Nanobody design against an NlpC/P60 domain-containing protein

The starting design is a 118-residue nanobody, modelled against an NlpC/P60 domain-containing protein from Priestia koreensis. All structures and effects on binding described here are computer predictions, not laboratory measurements.

Target sequence: MSTETLKNLGSPVPVSDMQPGDLVFFDTYKKDGHVGIYAGNGKFLECQGKTGVYIADMSKGYFQRKFNGRVRRI

Starting design: QVQLVESGGGLVRPGGSLRLSCAASGSDLSDSIFGWYRQAPGKQRELVARIKNGIPPEYADSVKGRFTISRDNAKNAVYLQMNSLKPEDTAVYYCNAFEVTPRLPSYWGQGTQVTVSS

Predicted complex (target, then binder):
Amino acid sequence: MSTETLKNLGSPVPVSDMQPGDLVFFDTYKKDGHVGIYAGNGKFLECQGKTGVYIADMSKGYFQRKFNGRVRRI
Amino acid sequence: QVQLVESGGGLVRPGGSLRLSCAASGSDLSDSIFGWYRQAPGKQRELVARIKNGIPPEYADSVKGRFTISRDNAKNAVYLQMNSLKPEDTAVYYCNAFEVTPRLPSYWGQGTQVTVSS
Repeated sequence: MSTETLKNLGSPVPVSDMQPGDLVFFDTYKKDGHVGIYAGNGKFLECQGKTGVYIADMSKGYFQRKFNGRVRRI
Repeated sequence: QVQLVESGGGLVRPGGSLRLSCAASGSDLSDSIFGWYRQAPGKQRELVARIKNGIPPEYADSVKGRFTISRDNAKNAVYLQMNSLKPEDTAVYYCNAFEVTPRLPSYWGQGTQVTVSS
């Protein structure tokens, strides 16, 4: 399922109500070009190809700057 | 302590325009997501527009092409230009600031009333 399909999946969630399990979207090389699963405490889960699932930090650095505020609850 | 103060609401006829302002104080909010939300009586609060430095603004479908969100970082202020207003735009409009930090704090203003009526 593409990031374009995922951005409309489930229900929209205000960023103030974001909870672990919600999809979080980032404007990387394109709008909504990266998506992860919020894991709490400013962290989210992402897949990196065949290398598995990784925890990344959206509370600082690159992903903090790229988080666009779109949150979806499935 | 972060404070958000909305202004610019009022009574306007259909087809008219209003410009809402949200003045922020009390913290460095340069990496924050600002949003305008609105709530009509008996309805849930809904997103109207959001803005973040370095990210294209996002709008609710119902306001695209009529509303424009903007930000003045030097004044620590966020604006909502509302054109071609319709009766269904009648609501209390709230400014929200959300910090992308581990605690995910958010701040709300007290709201400004917008009424669109003949």

Numbering runs sequentially along each chain, without an antibody scheme. The binder's CDR2 lies along the target's Q64 to R70 stretch, where binder R50 and K52 hydrogen-bond to the backbone. Binder E58 forms salt bridges with target K31 and R70. In CDR3, F98, V100 and L104 cover a largely hydrophobic patch that includes target V15, M18, Y38, M58 and F67. This design is the first running best, and substitutions are always in the binder.

Candidate 1. What does P56R + P57V + F98E do? Result: the modelled interface deteriorates sharply, with no reliable pose. The CDR2 prolines make little target contact, but F98 rests on target V15, S16 and M18. A charge probably suits that patch poorly, though the substitutions cannot be separated.

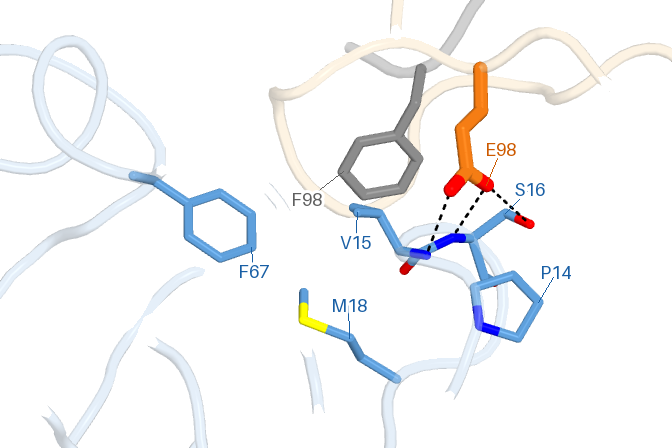
F98E near target P14, V15, S16, M18 and F67, with the old side chain gray, the new one orange and target residues blue. Dashes in these pictures mark polar contacts in a single prediction; only those that persist from model to model count as bonds in the text.

Candidate 2. How does P57L fare alone? Result: the modelled interaction gets much weaker, and no dependable pose emerges. P57 has no steady target contact, so the contacts do not explain this. Proline's rigidity may help shape CDR2.

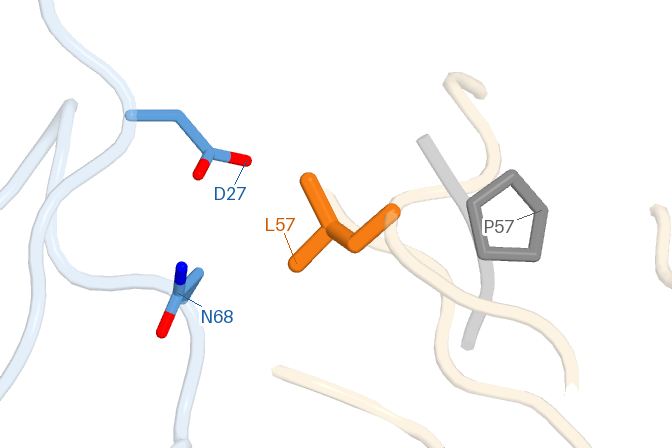
P57L beside target D27 and N68.

Candidate 3. What about N53G + P57L + L104F? Result: the modelled interface improves, and this becomes the running best. In CDR3, F104 keeps leucine's contacts with target M18 and Y38 and adds V15, M58 and F67, plausibly filling the hydrophobic patch better. L57 now touches target N68 and makes a backbone hydrogen bond with target K31, while position 53 stays clear of the target. Since P57L alone does badly, its effect evidently depends on the accompanying changes.

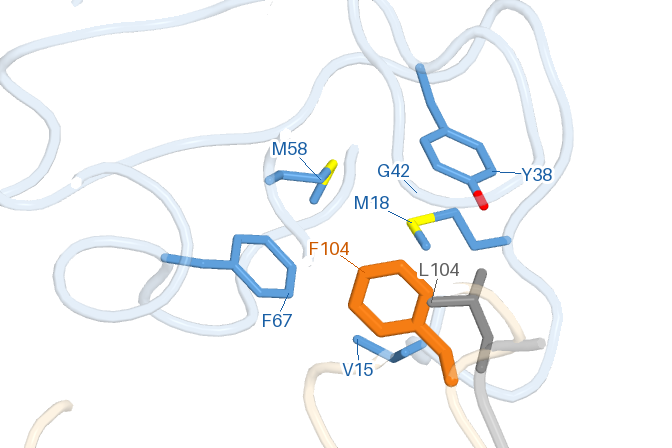
L104F among target V15, M18, Y38, G42, M58 and F67.

Candidate 4. Where does R50L + L57P + F98L lead? Result: the modelled interaction weakens greatly, leaving the pose uncertain. Leucine cannot reproduce R50's side-chain hydrogen bonds to the backbone of target N68 and G69. The residues touching target K31 and F67 from positions 57 and 98 change too, so the cause may be shared.

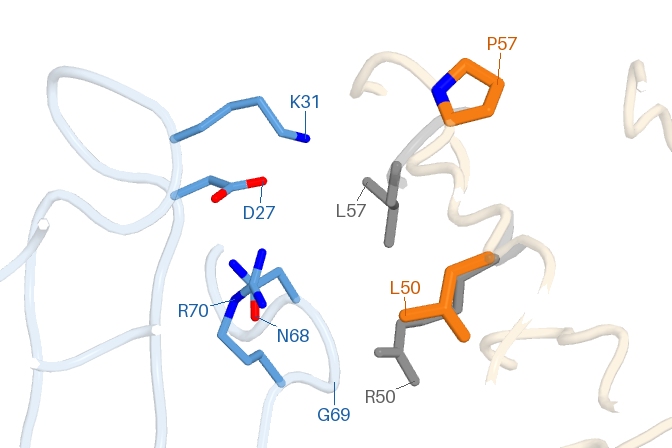
R50L + L57P laid onto the earlier design's pose, with target D27, K31, N68, G69 and R70.

Candidate 5. What follows from E58F + V100T + F104N? Result: a steep deterioration of the modelled interface, with no convincing pose. The salt bridge to target R70 loses its acid, and polar groups replace both hydrophobic side chains against target F67. Either could be costly.

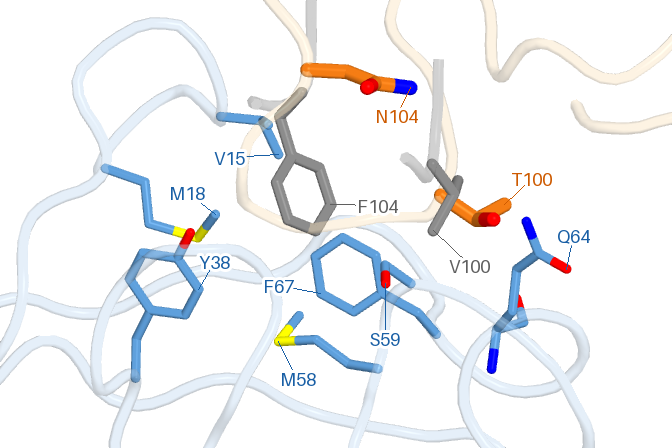
F104N + V100T laid onto the earlier design's pose, near target M18, Y38, M58, Q64 and F67.

Candidate 6. What does K52R do in CDR2? Result: the modelled interaction gets stronger, and the substitution is carried forward. Lysine hydrogen-bonds to the backbone of target Q64 and R65. Arginine bonds to the backbone of Q64 and F67 and to the Q64 side chain, while lying against R65. Its broad guanidinium group probably bridges these acceptors better. In CDR1, binder D31 gains a hydrogen bond to target Q64, and I33 regains contact with target F67.

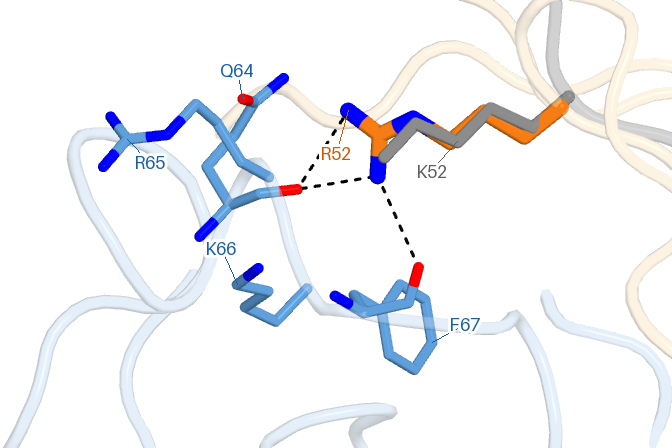
K52R beside target Q64, R65, K66 and F67.

Candidate 7. How does F98T fare in CDR3? Result: the modelled interaction gets far weaker. Phenylalanine reaches target V15, F67 and G69, whereas threonine keeps only V15, apparently too short to span the patch. Hydrogen bonds from binder R52 to the target's Q64 side chain and from binder W108 to target S16 also disappear.

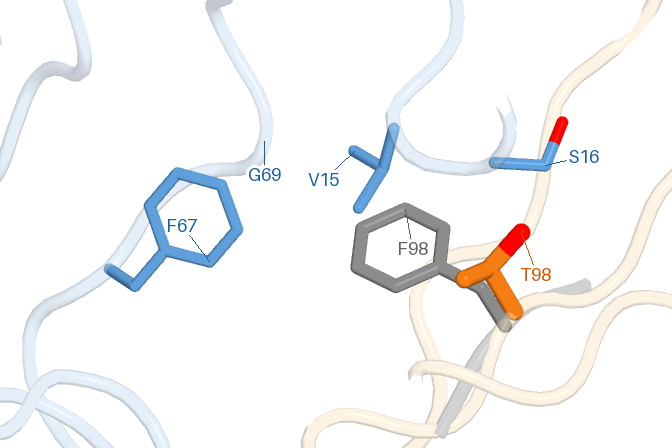
F98T with target V15, S16, F67 and G69.

Candidate 8. What happens with R50K + R52M + P102R? Result: the modelled interface deteriorates badly, and its pose is unresolved. Both CDR2 arginines that bond to the target backbone are replaced, and methionine offers no comparable donor. A bulky charge also replaces the proline beside target S59.

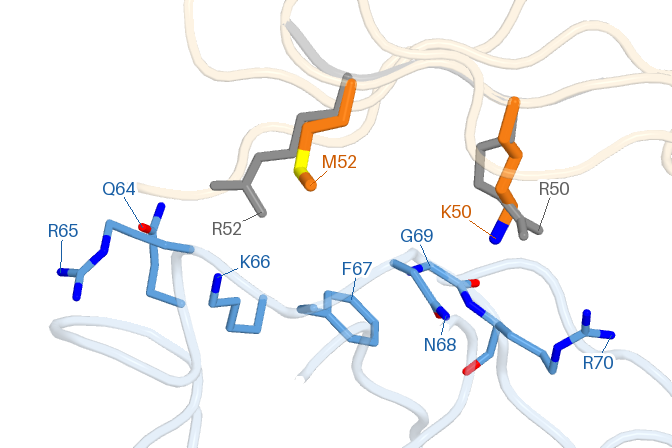
R52M + R50K laid onto the earlier design's pose, along target Q64 to R70.

Candidate 9. What about R50K + V100L + F104E? Result: a much weaker modelled interaction, without a trustworthy pose. Glutamate facing target V15, M18 and M58 is a likely cause, since burying charge is expensive. The milder changes beside target G69 and Q64 cannot be judged separately.

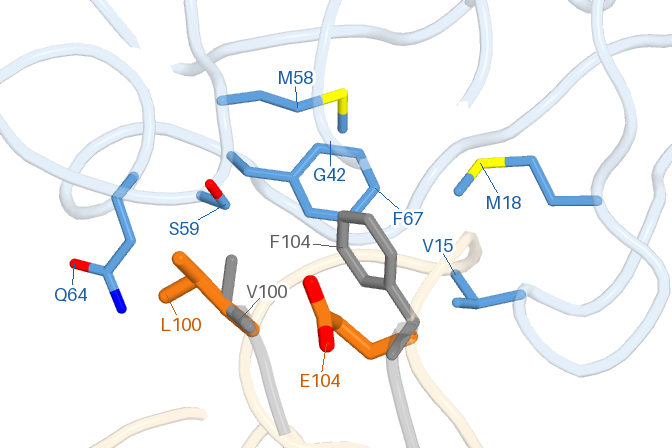
F104E + V100L laid onto the earlier design's pose, near target V15, M18, M58, Q64 and F67.

Candidate 10. Where does F98L + T101P + P102G lead? Result: the modelled interface deteriorates severely, and the binder has no clear placement. The ring against target F67 is removed, and shifting the proline may reshape CDR3 near target S59.

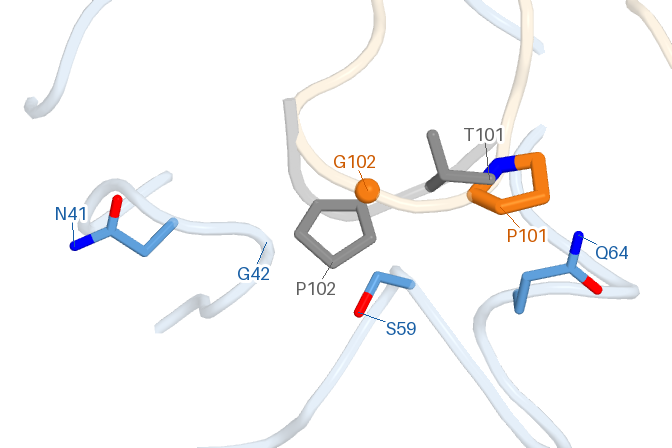
P102G + T101P laid onto the earlier design's pose, with target N41, G42, S59 and Q64.

Candidate 11. What does E58D + F98Y + P102R do? Result: the modelled interaction gets much weaker, with the pose in doubt. Aspartate may fall short of target R70, tyrosine adds a hydroxyl near target V15 and F67, and arginine may crowd target S59.

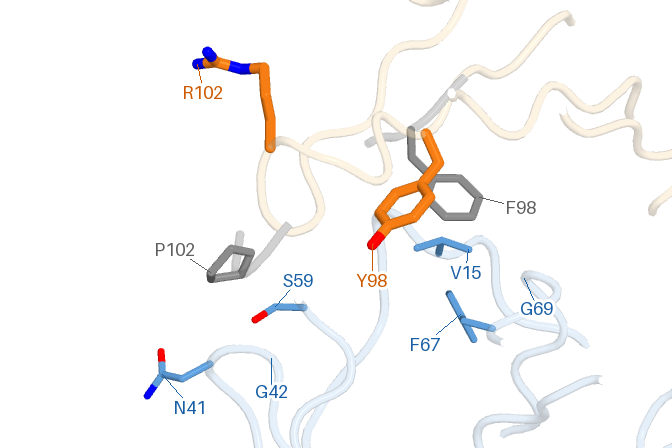
F98Y + P102R with target V15, N41, G42, S59, F67 and G69.

Candidate 12. How does P56R + L57V + F104A fare? Result: the modelled interface deteriorates greatly, and no reliable pose is found. Alanine probably leaves the patch around target M18 and Y38 unfilled. The CDR2 changes may also disturb backbone hydrogen bonds with target K31.

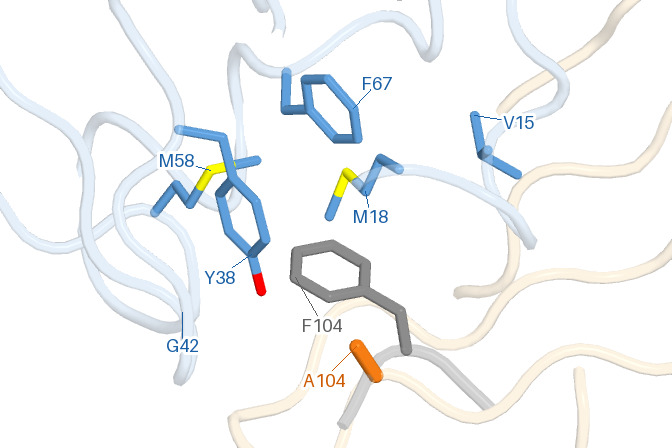
F104A among target V15, M18, Y38, G42, M58 and F67.

Candidate 13. What follows from R50D + L57F + F98Y? Result: a far weaker modelled interaction and an uncertain pose. Aspartate cannot donate R50's hydrogen bond to the backbone of target G69. The larger side chains beside target N68 and F67 may contribute.

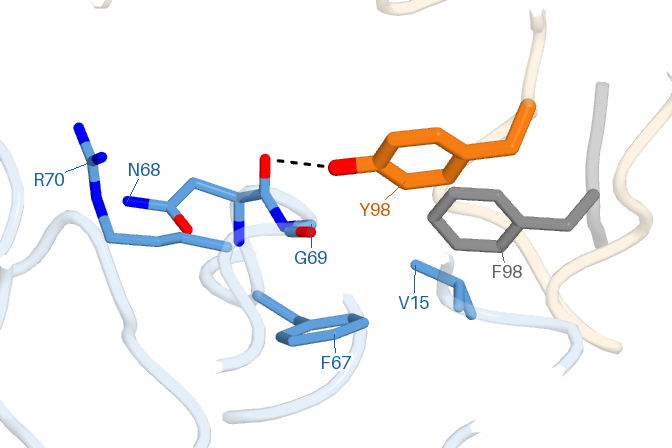
F98Y with target V15, F67, N68, G69 and R70.

Candidate 14. What does F104T do alone? Result: the modelled interface deteriorates sharply, leaving no dependable pose. This isolates position 104, whose ring touches target V15, M18, Y38, M58 and F67. Threonine is presumably too small and polar, an explanation that also fits the candidates carrying asparagine, glutamate or alanine here.

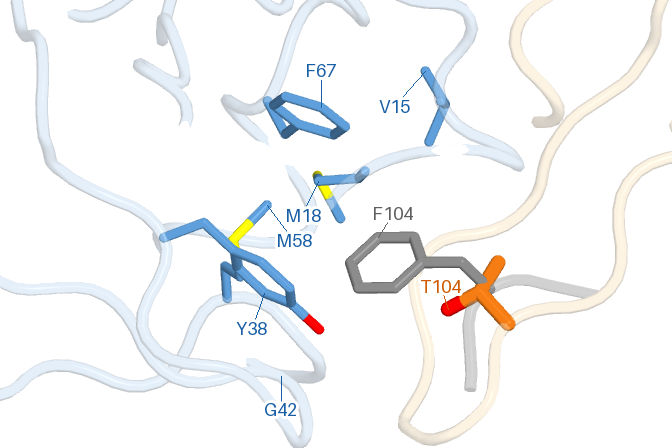
F104T among target V15, M18, Y38, G42, M58 and F67.

Candidate 15. And F98L alone? Result: the modelled interaction gets much weaker. Like threonine, leucine retains target V15 but loses F67 and G69, and binder F104 loses target Y38. Hydrophobicity alone seems insufficient, and the ring's reach and shape probably matter.

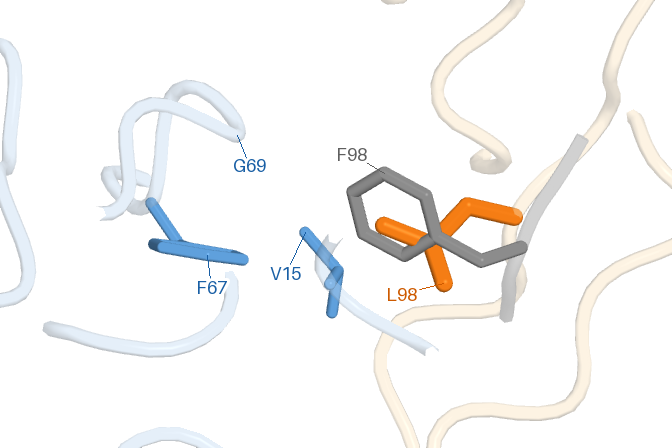
F98L with target V15, F67 and G69.

Candidate 16. What happens with R50N + L57F + E58Q in CDR2? Result: the modelled interface deteriorates heavily, with no settled pose. Glutamine cannot form the salt bridge with target R70, asparagine may not reach target G69, and phenylalanine adds bulk by target N68. None is tested alone.

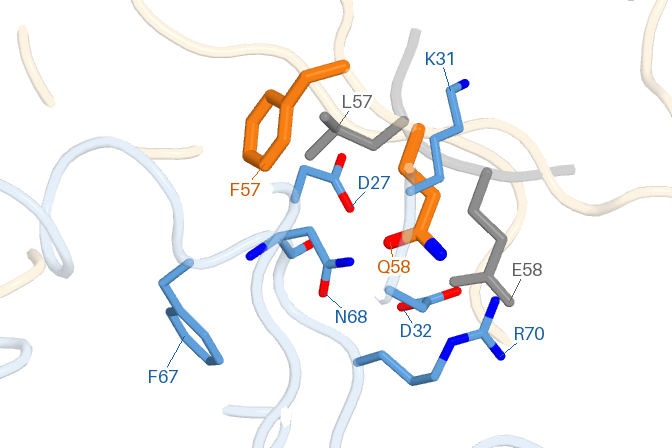
L57F + E58Q near target D27, K31, D32, F67, N68 and R70.

Candidate 17. What about I33L + P102A + R103G? Result: the modelled interaction gets stronger, making this the running best. In CDR1, L33 keeps target F67 and N68 and adds G69. A102 only grazes target S59, and position 103 still has no steady contact. Binder F104 trades target V15 for G42 and S59, binder F98 trades G69 for S16, and binder R52 loses its bond to the Q64 side chain. CDR3 may settle more comfortably, but no single substitution can be credited.

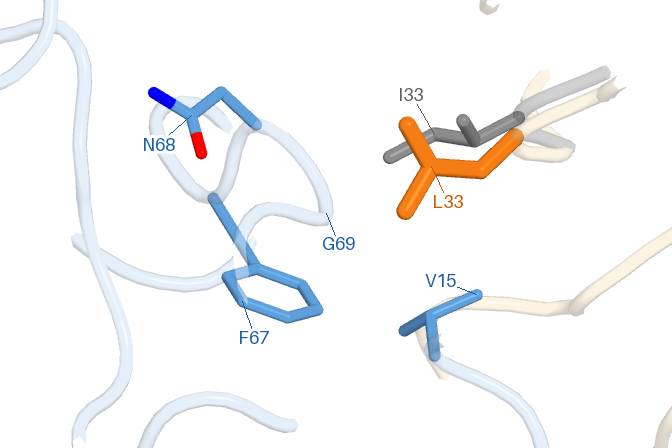
I33L with target V15, F67, N68 and G69.

Candidate 17 is the overall best, carrying I33L + K52R + N53G + P57L + P102A + R103G + L104F. Its modelled interface is confidently placed and greatly improved over the start.

Final design: QVQLVESGGGLVRPGGSLRLSCAASGSDLSDSLFGWYRQAPGKQRELVARIRGGIPLEYADSVKGRFTISRDNAKNAVYLQMNSLKPEDTAVYYCNAFEVTAGFPSYWGQGTQVTVSS

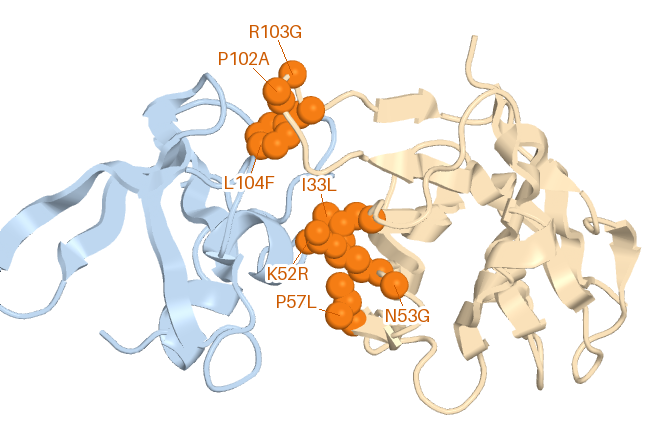
The final complex, with the target pale blue, the binder pale orange and side chains that differ from the start as orange spheres.

Against this target, the predictions favor phenylalanine at binder positions 98 and 104, covering the patch around target V15, M18, Y38, M58 and F67. They also favor arginine over lysine at 52, bonding to the backbone of target Q64 and F67. With less direct evidence, they support keeping binder R50 by target G69, E58 by target R70, and aliphatic side chains at 33, 57 and 100 against target F67 and N68. They argue against small or polar residues at 98 and 104, even leucine at 98, and against introducing P57L on its own.